Side-chain swaps in a minibinder against a (2Fe-2S) ferredoxin domain

The binder covers a helical surface of a (2Fe-2S) ferredoxin domain-containing protein from Kiritimatiellota. Isoleucine and leucine side chains give this surface a nonpolar patch, while glutamate, arginine, glutamine and serine offer charges and hydrogen bonds.

The target sequence is: MNQQTTPYLCHIFVCTNVREKNPDNPGCGTKDSGELKSIIKQEISERGWKGKVRVSTTGCMGLCGSGPNVLLHPQGIHYAGVTRSSLGTILETVSELIAASNS

The starting design, a minibinder of 74 residues, is: SEEEELLKNPELLKKAIRKRFSKFGPEEEAEKAVKKVEEGSIEEGLEEALRIAKKFDFASLRNFARALLKAARQ

Structure prediction before any mutation:
Amino acid sequence: MNQQTTPYLCHIFVCTNVREKNPDNPGCGTKDSGELKSIIKQEISERGWKGKVRVSTTGCMGLCGSGPNVLLHPQGIHYAGVTRSSLGTILETVSELIAASNS
Amino acid sequence: SEEEELLKNPELLKKAIRKRFSKFGPEEEAEKAVKKVEEGSIEEGLEEALRIAKKFDFASLRNFARALLKAARQ
């Protein structure tokens, strides 16, 4: 077993398990976190972030409360109750991380 | 080009605007841009689409609207 740092400046994890608790959750696609991941993935590509930023799904991260949940690693920033309209805030945070890394 | 094909066919352009914007959530706002296209004001419709894309801060929407505007202004 080898120990290494992770290769991404920011790895965005989207929890896929929140769905069943709130089938009619207002303002989210209630279908699953798949829509959020798809949008984030497209934004990563359109912003030229491939290689620096990645999005992946996770199972339950043990974070109780309203979902969907998004985690930024290694930053340790957690967003709860994420909707399509709140993704802009998350993406802006990631943009600032990239800008800081280019200095 | 794909942009030129959309600009030649207002029905396809309206459909493309609706499809792109509905994924990101501002579909009600996108109807403002579609209305301009229906009225024959293609450039004004694309300018409205860009305004909406900037308001919601998605690069996918901004790049879409900018590419079409660039092609329309040639």

Every structure and binding effect described here is computed rather than measured.

In the starting design, Ser22, Lys23 and Phe24 of binder helix 2 meet target Ser38, Ile39, Gln42, Glu43 and Arg84. Binder Asp57 and Phe58 occupy a loop that faces target Arg47 and the nonpolar patch, and helix 5 then begins against target Glu43 and Glu46. Each mutant is made from, and compared with, the best design so far, called the baseline.

Where A59N is made, the binder's predicted affinity drops. Binder Ala59, at the start of helix 5, rests against target Arg47 and hydrogen bonds through its backbone to target Glu43. The asparagine mutant cannot be placed reliably on the target, so its contacts offer no explanation. Alanine stays.

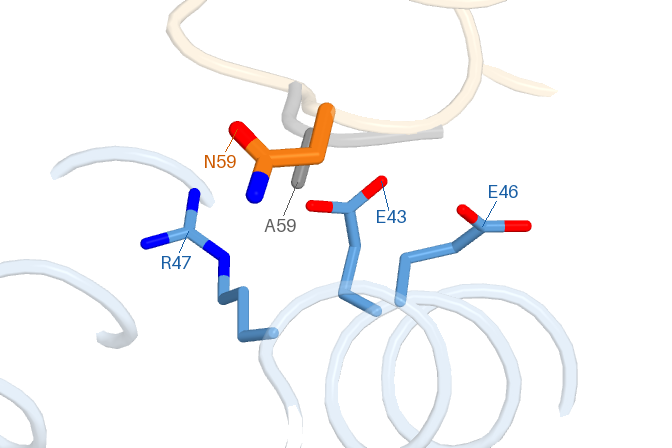
The A59N swap, with the old side chain in gray, the new one in orange and target Glu43, Glu46 and Arg47 in blue. The close-ups each come from a single predicted structure, whose polar contacts are dashed; the text counts only contacts that most of the models share.

The G25H mutant is predicted to engage the target less strongly than the baseline does. Binder Gly25, in the loop after helix 2, only grazes target Arg84, and with histidine the binding geometry becomes uncertain. The loop may need the small size or backbone freedom of glycine, which is kept.

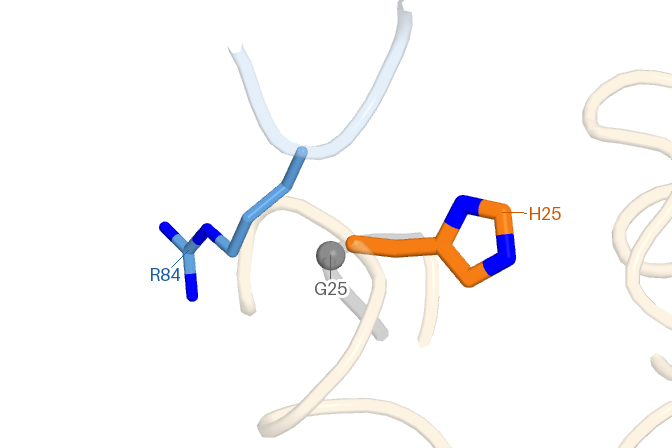
The G25H swap, shown with target Arg84.

The F58A mutant loses affinity in the model. From its loop, binder Phe58 lies against target Ile39, Glu43, Leu87 and Leu91, whereas the alanine mutant has no well-defined position on the target. A methyl group probably cannot cover the largely nonpolar surface that the ring buries. The baseline is unchanged.

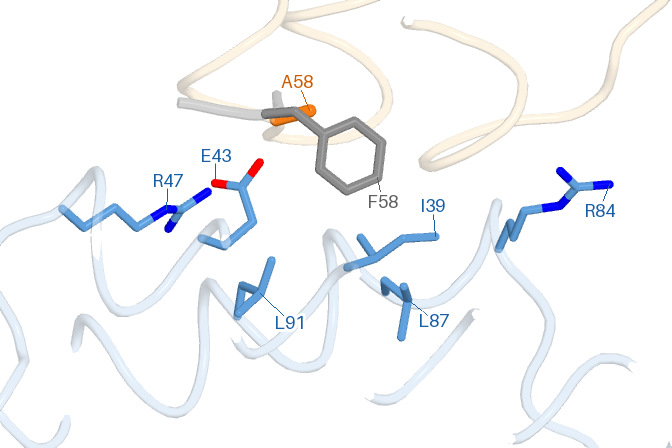
The F58A swap among target Ile39, Glu43, Leu87 and Leu91.

Relative to the baseline, D57G greatly strengthens the predicted association. Glycine keeps the backbone hydrogen bond from this loop position to target Arg47. Binder Phe58 now also reaches target Ser85 and Gly88, and binder Arg62 forms a salt bridge with target Glu92, although binder Lys23 and Ser60 give up some packing. Removing a carboxylate near Glu92 may relieve repulsion and let the loop settle. The mutant becomes the baseline.

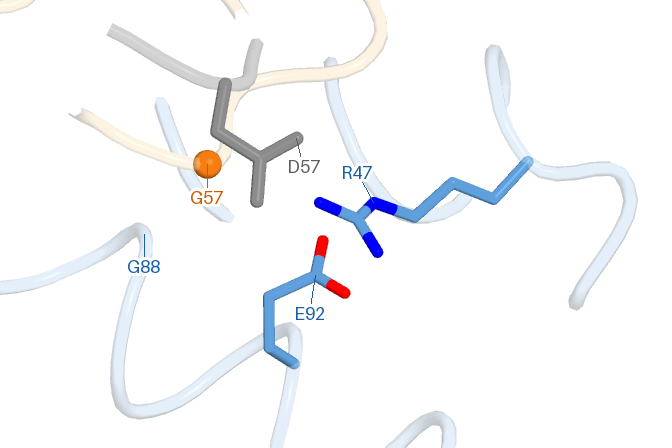
The D57G swap, with target Arg47, Gly88 and Glu92.

In silico, the affinity of the F56L mutant falls far below that of the baseline. Binder Phe56, in helix 4, leans on target Ser85. Leucine merely brushes target Ser85, Gly88 and Thr89, and binder Phe58 loses its own contact with Ser85. The ring, which is retained, seems both to touch the target and to position Phe58.

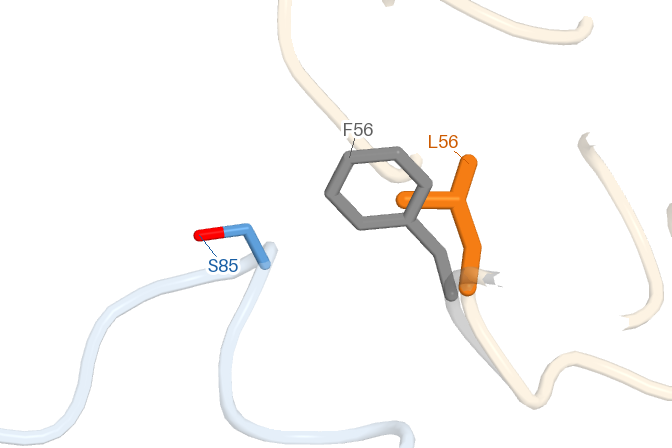
The F56L swap beside target Ser85.

Where A59R is made, computed affinity drops sharply. Binder Ala59 lies against target Arg47, and the arginine mutant yields no dependable model of the complex. Repulsion between the two positive side chains is a plausible cause. The swap is discarded.

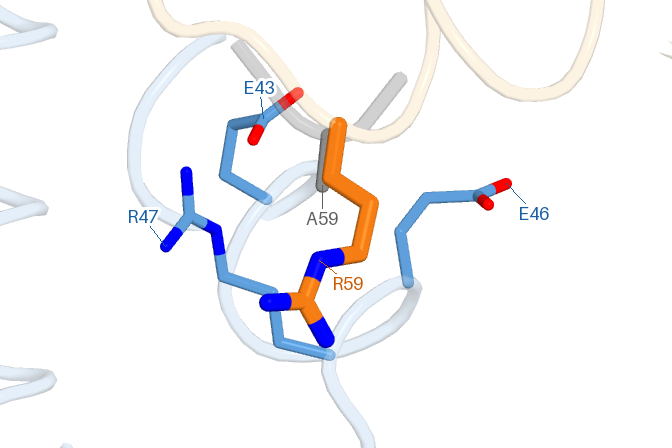
The A59R swap, with target Glu43, Glu46 and Arg47.

The G57K mutant is expected to engage the target more strongly than the baseline does. The loop's backbone hydrogen bond to target Arg47 persists, and the lysine side chain lies along target Gly88 and Glu92. Binder Arg62 loses its salt bridge with Glu92, but the added packing, with a positive charge near that glutamate, appears to outweigh the loss. Lys57 is carried forward.

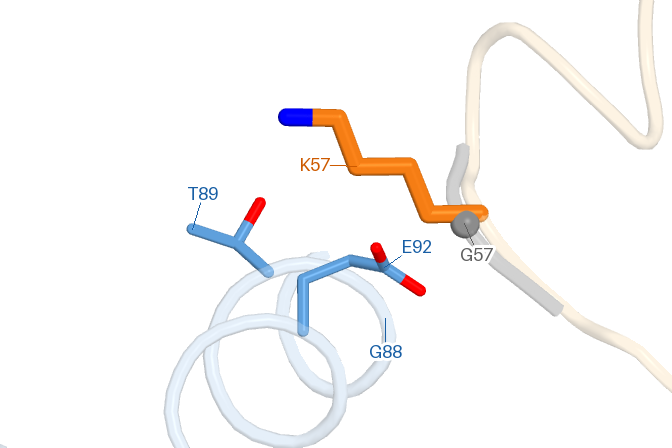
The G57K swap alongside target Gly88, Thr89 and Glu92.

Relative to the baseline, S60A leaves the modelled association about the same. Binder Ser60, in helix 5, hydrogen bonds to target Glu43 through both backbone and hydroxyl. Alanine keeps the backbone bond and touches target Gln42 and Glu46, while binder Phe58 parts from target Leu91. Gains and losses may cancel, and serine remains.

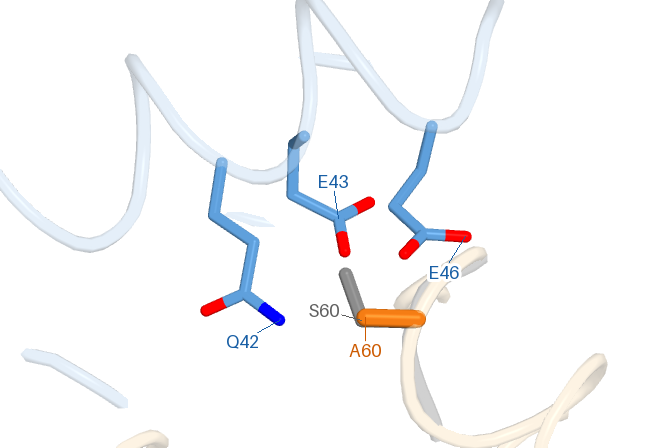
The S60A swap, with target Gln42, Glu43 and Glu46.

In silico, the affinity of the A59W mutant is on par with the baseline. Like the baseline's alanine, tryptophan contacts target Glu46 and Arg47 and bonds through its backbone to target Glu43. Binder Ser60 gains contact with target Gln42 and binder Arg62 no longer sits near the like charge of Arg47, but binder Phe58 loses target Leu91. There appears to be room for bulk here, though no reward for it, and the swap is not adopted.

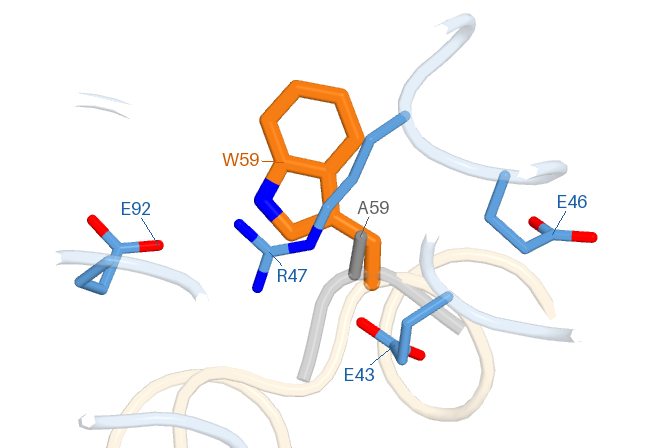
The A59W swap among target Glu43, Glu46, Arg47 and Glu92.

Where S60E is made, predicted affinity declines. The glutamate keeps the backbone bond to target Glu43, hydrogen bonds to target Gln42 and lies against Gln42 and Glu46. However, it replaces a hydroxyl that bonded to Glu43 with a like charge. Binder Lys23 also loses its hydrogen bond to target Ser38, and binder Phe58 its contact with target Leu91. Since alanine is tolerated, repulsion is a likelier cause than the missing hydroxyl. Serine stays.

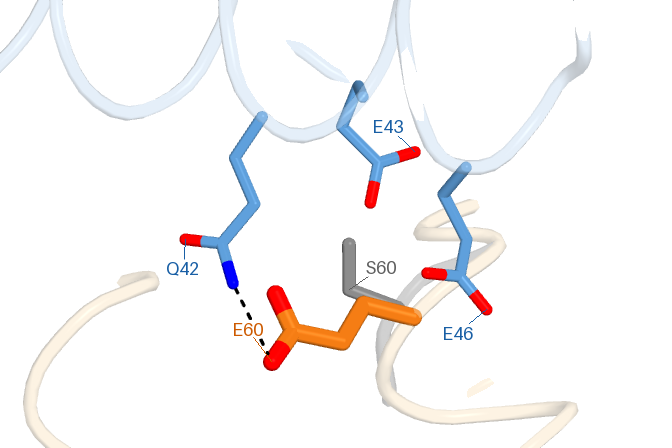
The S60E swap beside target Gln42, Glu43 and Glu46.

The A59T mutant is predicted to engage the target about as strongly as the baseline does. Threonine preserves alanine's contacts with target Glu43, Glu46 and Arg47, and the neighbouring contacts shift just as they do with tryptophan. That such different shapes fare alike suggests that the backbone bond matters more than added side-chain surface. The baseline keeps alanine.

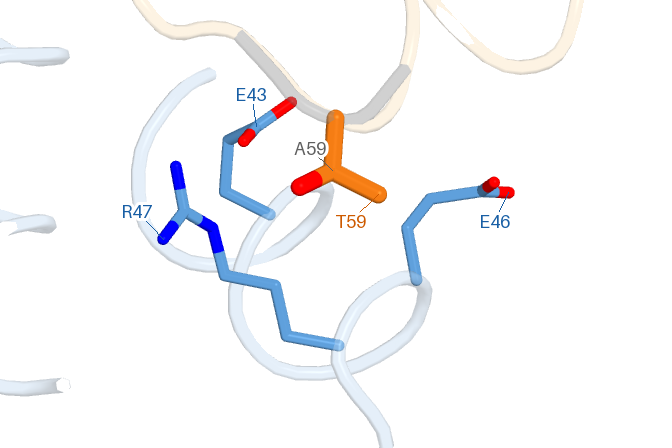
The A59T swap, shown with target Glu43, Glu46 and Arg47.

The G25Y mutant loses a great deal of computed affinity. In this baseline binder Gly25 skims target Arg84 and Ser85, and tyrosine skims only Arg84. Binder Ser60 gains contact with target Glu46, but Arg84 loses its backbone hydrogen bond with binder Lys23 and its salt bridge with binder Glu27, and binder Phe58 leaves Ser85. As with histidine, a ring probably distorts the loop, so glycine is retained.

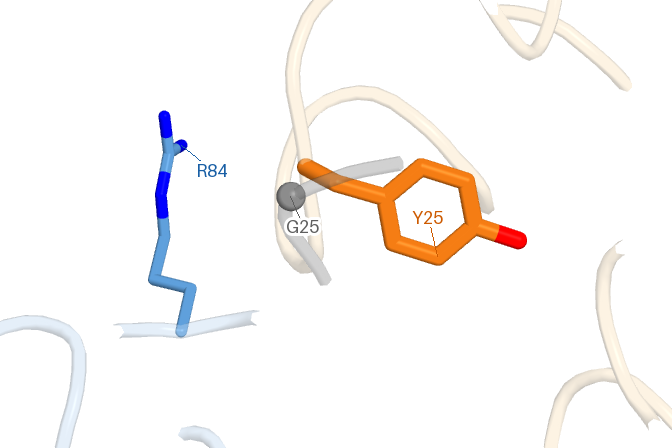
The G25Y swap near target Arg84.

Relative to the baseline, K57T greatly weakens the predicted association. Binder Lys57 rests on target Gly88 and Glu92, and the threonine mutant finds no trustworthy placement. Lost packing alone is an unlikely explanation, because glycine serves reasonably well here. Threonine branches next to the backbone and may suit the loop's conformation poorly. Lysine stays.

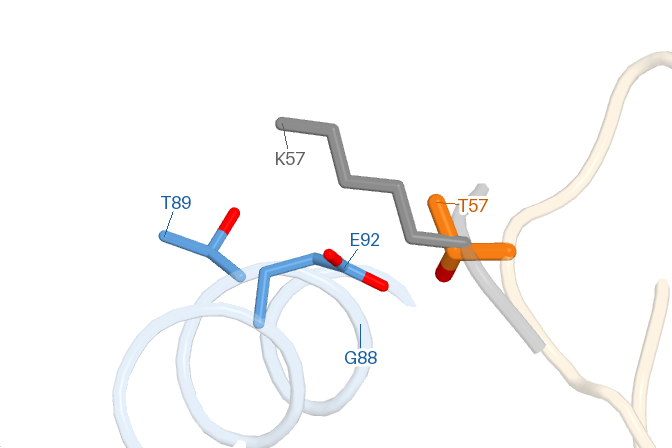
The K57T swap, with target Gly88, Thr89 and Glu92.

In silico, the affinity of the F58R mutant declines steeply from the baseline. Binder Phe58 here contacts target Ile39, Glu43, Ser85, Leu87, Gly88 and Leu91. With arginine the bound arrangement is unresolved, presumably because burying a charge among nonpolar side chains is costly. The swap is dropped.

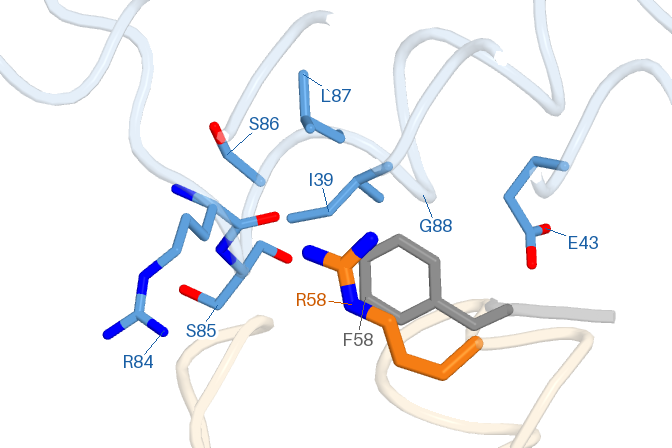
The F58R mutant laid onto the baseline's pose, with target residues including Ile39, Glu43, Ser85, Leu87 and Gly88.

Where P26L is made, the binder's predicted affinity climbs. Binder Pro26, in the loop between helices 2 and 3, has no lasting contact with the target, whereas leucine reaches target Ser85. Binder Ser60 also settles against target Gln42 and Glu46. The longer side chain probably buries more surface, though release of proline's backbone constraint may contribute. Leu26 joins the baseline.

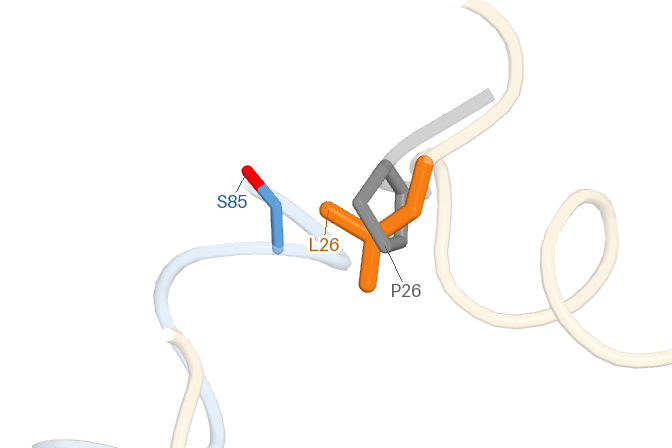
The P26L swap beside target Ser85.

The N63S mutant is expected to engage the target about as strongly as the baseline does. Binder Asn63, in helix 5, both touches and hydrogen bonds to target Glu46. Serine keeps only the hydrogen bond, which suggests that a small polar side chain suffices. Asparagine remains in place.

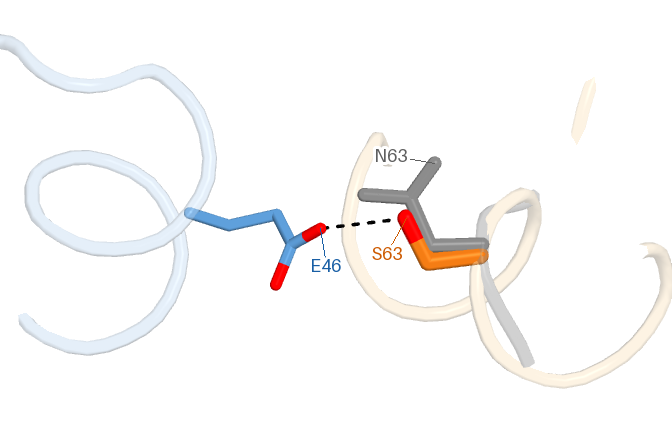
The N63S swap, shown with target Glu46.

The F58W mutant loses much of its modelled affinity. Tryptophan keeps contact with target Glu43 and picks up target Ile39, but lacks phenylalanine's contacts with target Ser85, Leu87, Gly88 and Leu91. Ser85 also loses its backbone hydrogen bond with binder Phe24 and its packing with binder Phe56, and the salt bridge from binder Glu27 to target Arg84 breaks. The larger ring seems to pry this side of the interface apart, and it is not kept.

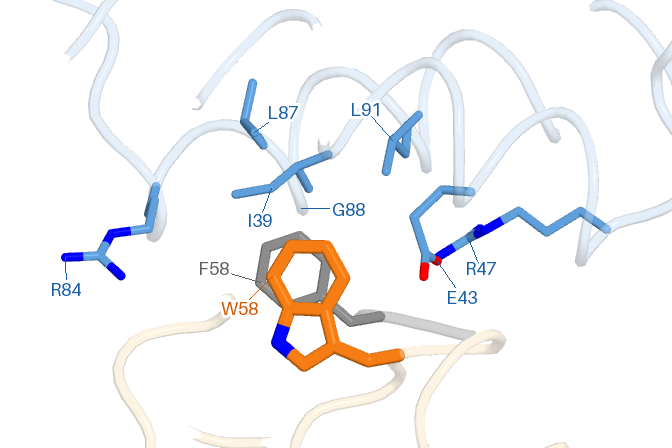
The F58W swap among target Ile39, Glu43, Leu87, Gly88 and Leu91.

Relative to the baseline, F24L makes little difference to the computed association. At this helix 2 position, leucine preserves the packing against target Ile39 and the backbone-to-backbone bond with target Ser85, but no longer reaches target Glu43. Binder Lys23 loses its hydrogen bond to target Ser38, and binder Phe58 and Asn63 their packing with target Leu91 and Glu46, respectively. A nonpolar contact with Ile39 may be enough here. The baseline retains Phe24.

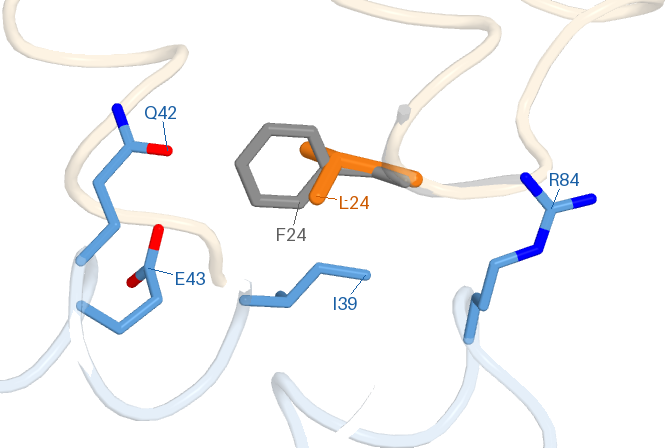
The F24L swap, with target Ile39, Gln42, Glu43 and Arg84.

In silico, the affinity of the F58D mutant lies far below that of the baseline. The swap removes the ring that covers target Leu87, Gly88 and Leu91, and no reliable complex emerges. A short carboxylate is probably a poor match both for that nonpolar surface and for nearby target Glu43. Phenylalanine stays.

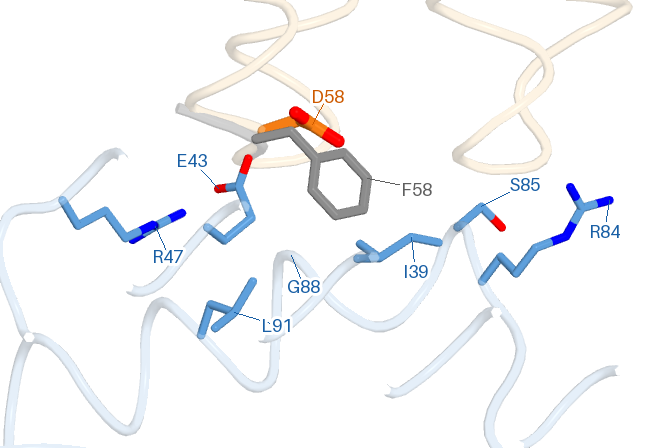
The F58D mutant laid onto the baseline's pose, with target residues including Ile39, Glu43, Ser85, Gly88 and Leu91.

The best design overall is P26L+D57K, with position 57 reached by way of glycine. It is predicted to bind far better than the starting design, and its interface is modelled with confidence.

Its sequence is: SEEEELLKNPELLKKAIRKRFSKFGLEEEAEKAVKKVEEGSIEEGLEEALRIAKKFKFASLRNFARALLKAARQ

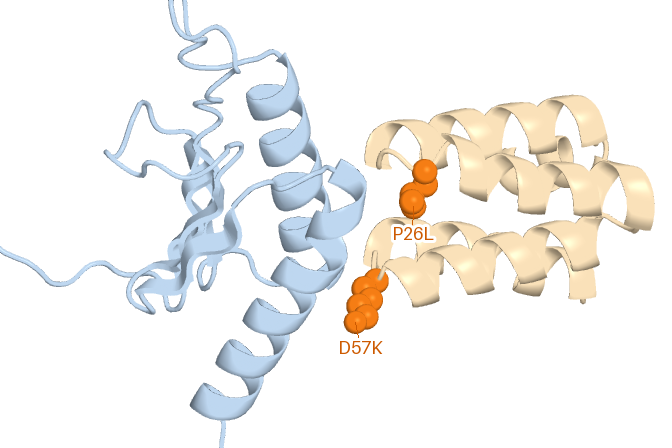
The whole final complex, with the target in pale blue, the binder in pale orange and the side chains changed by P26L+D57K as orange spheres.

The predictions favor a binder that sets phenylalanine at position 58 against target Leu87, Gly88 and Leu91, with alanine, tryptophan and the charged replacements all faring worse. Target Ser85 is best met by binder Phe56 and Leu26, and target Arg84 by backbone bonds from helix 2 and a salt bridge from binder Glu27. At binder position 57, beside target Glu92, lysine is preferred, followed by glycine. Binder helix 5 offers backbone hydrogen bonds to target Glu43 and allows more freedom: alanine, threonine or tryptophan at 59, serine or alanine at 60, and asparagine or serine at 63. Binder position 24 accepts either phenylalanine or leucine against target Ile39. On the binder, the predictions argue against rings in place of Gly25, leucine at 56, aspartate or threonine at 57, asparagine or arginine at 59, and glutamate at 60.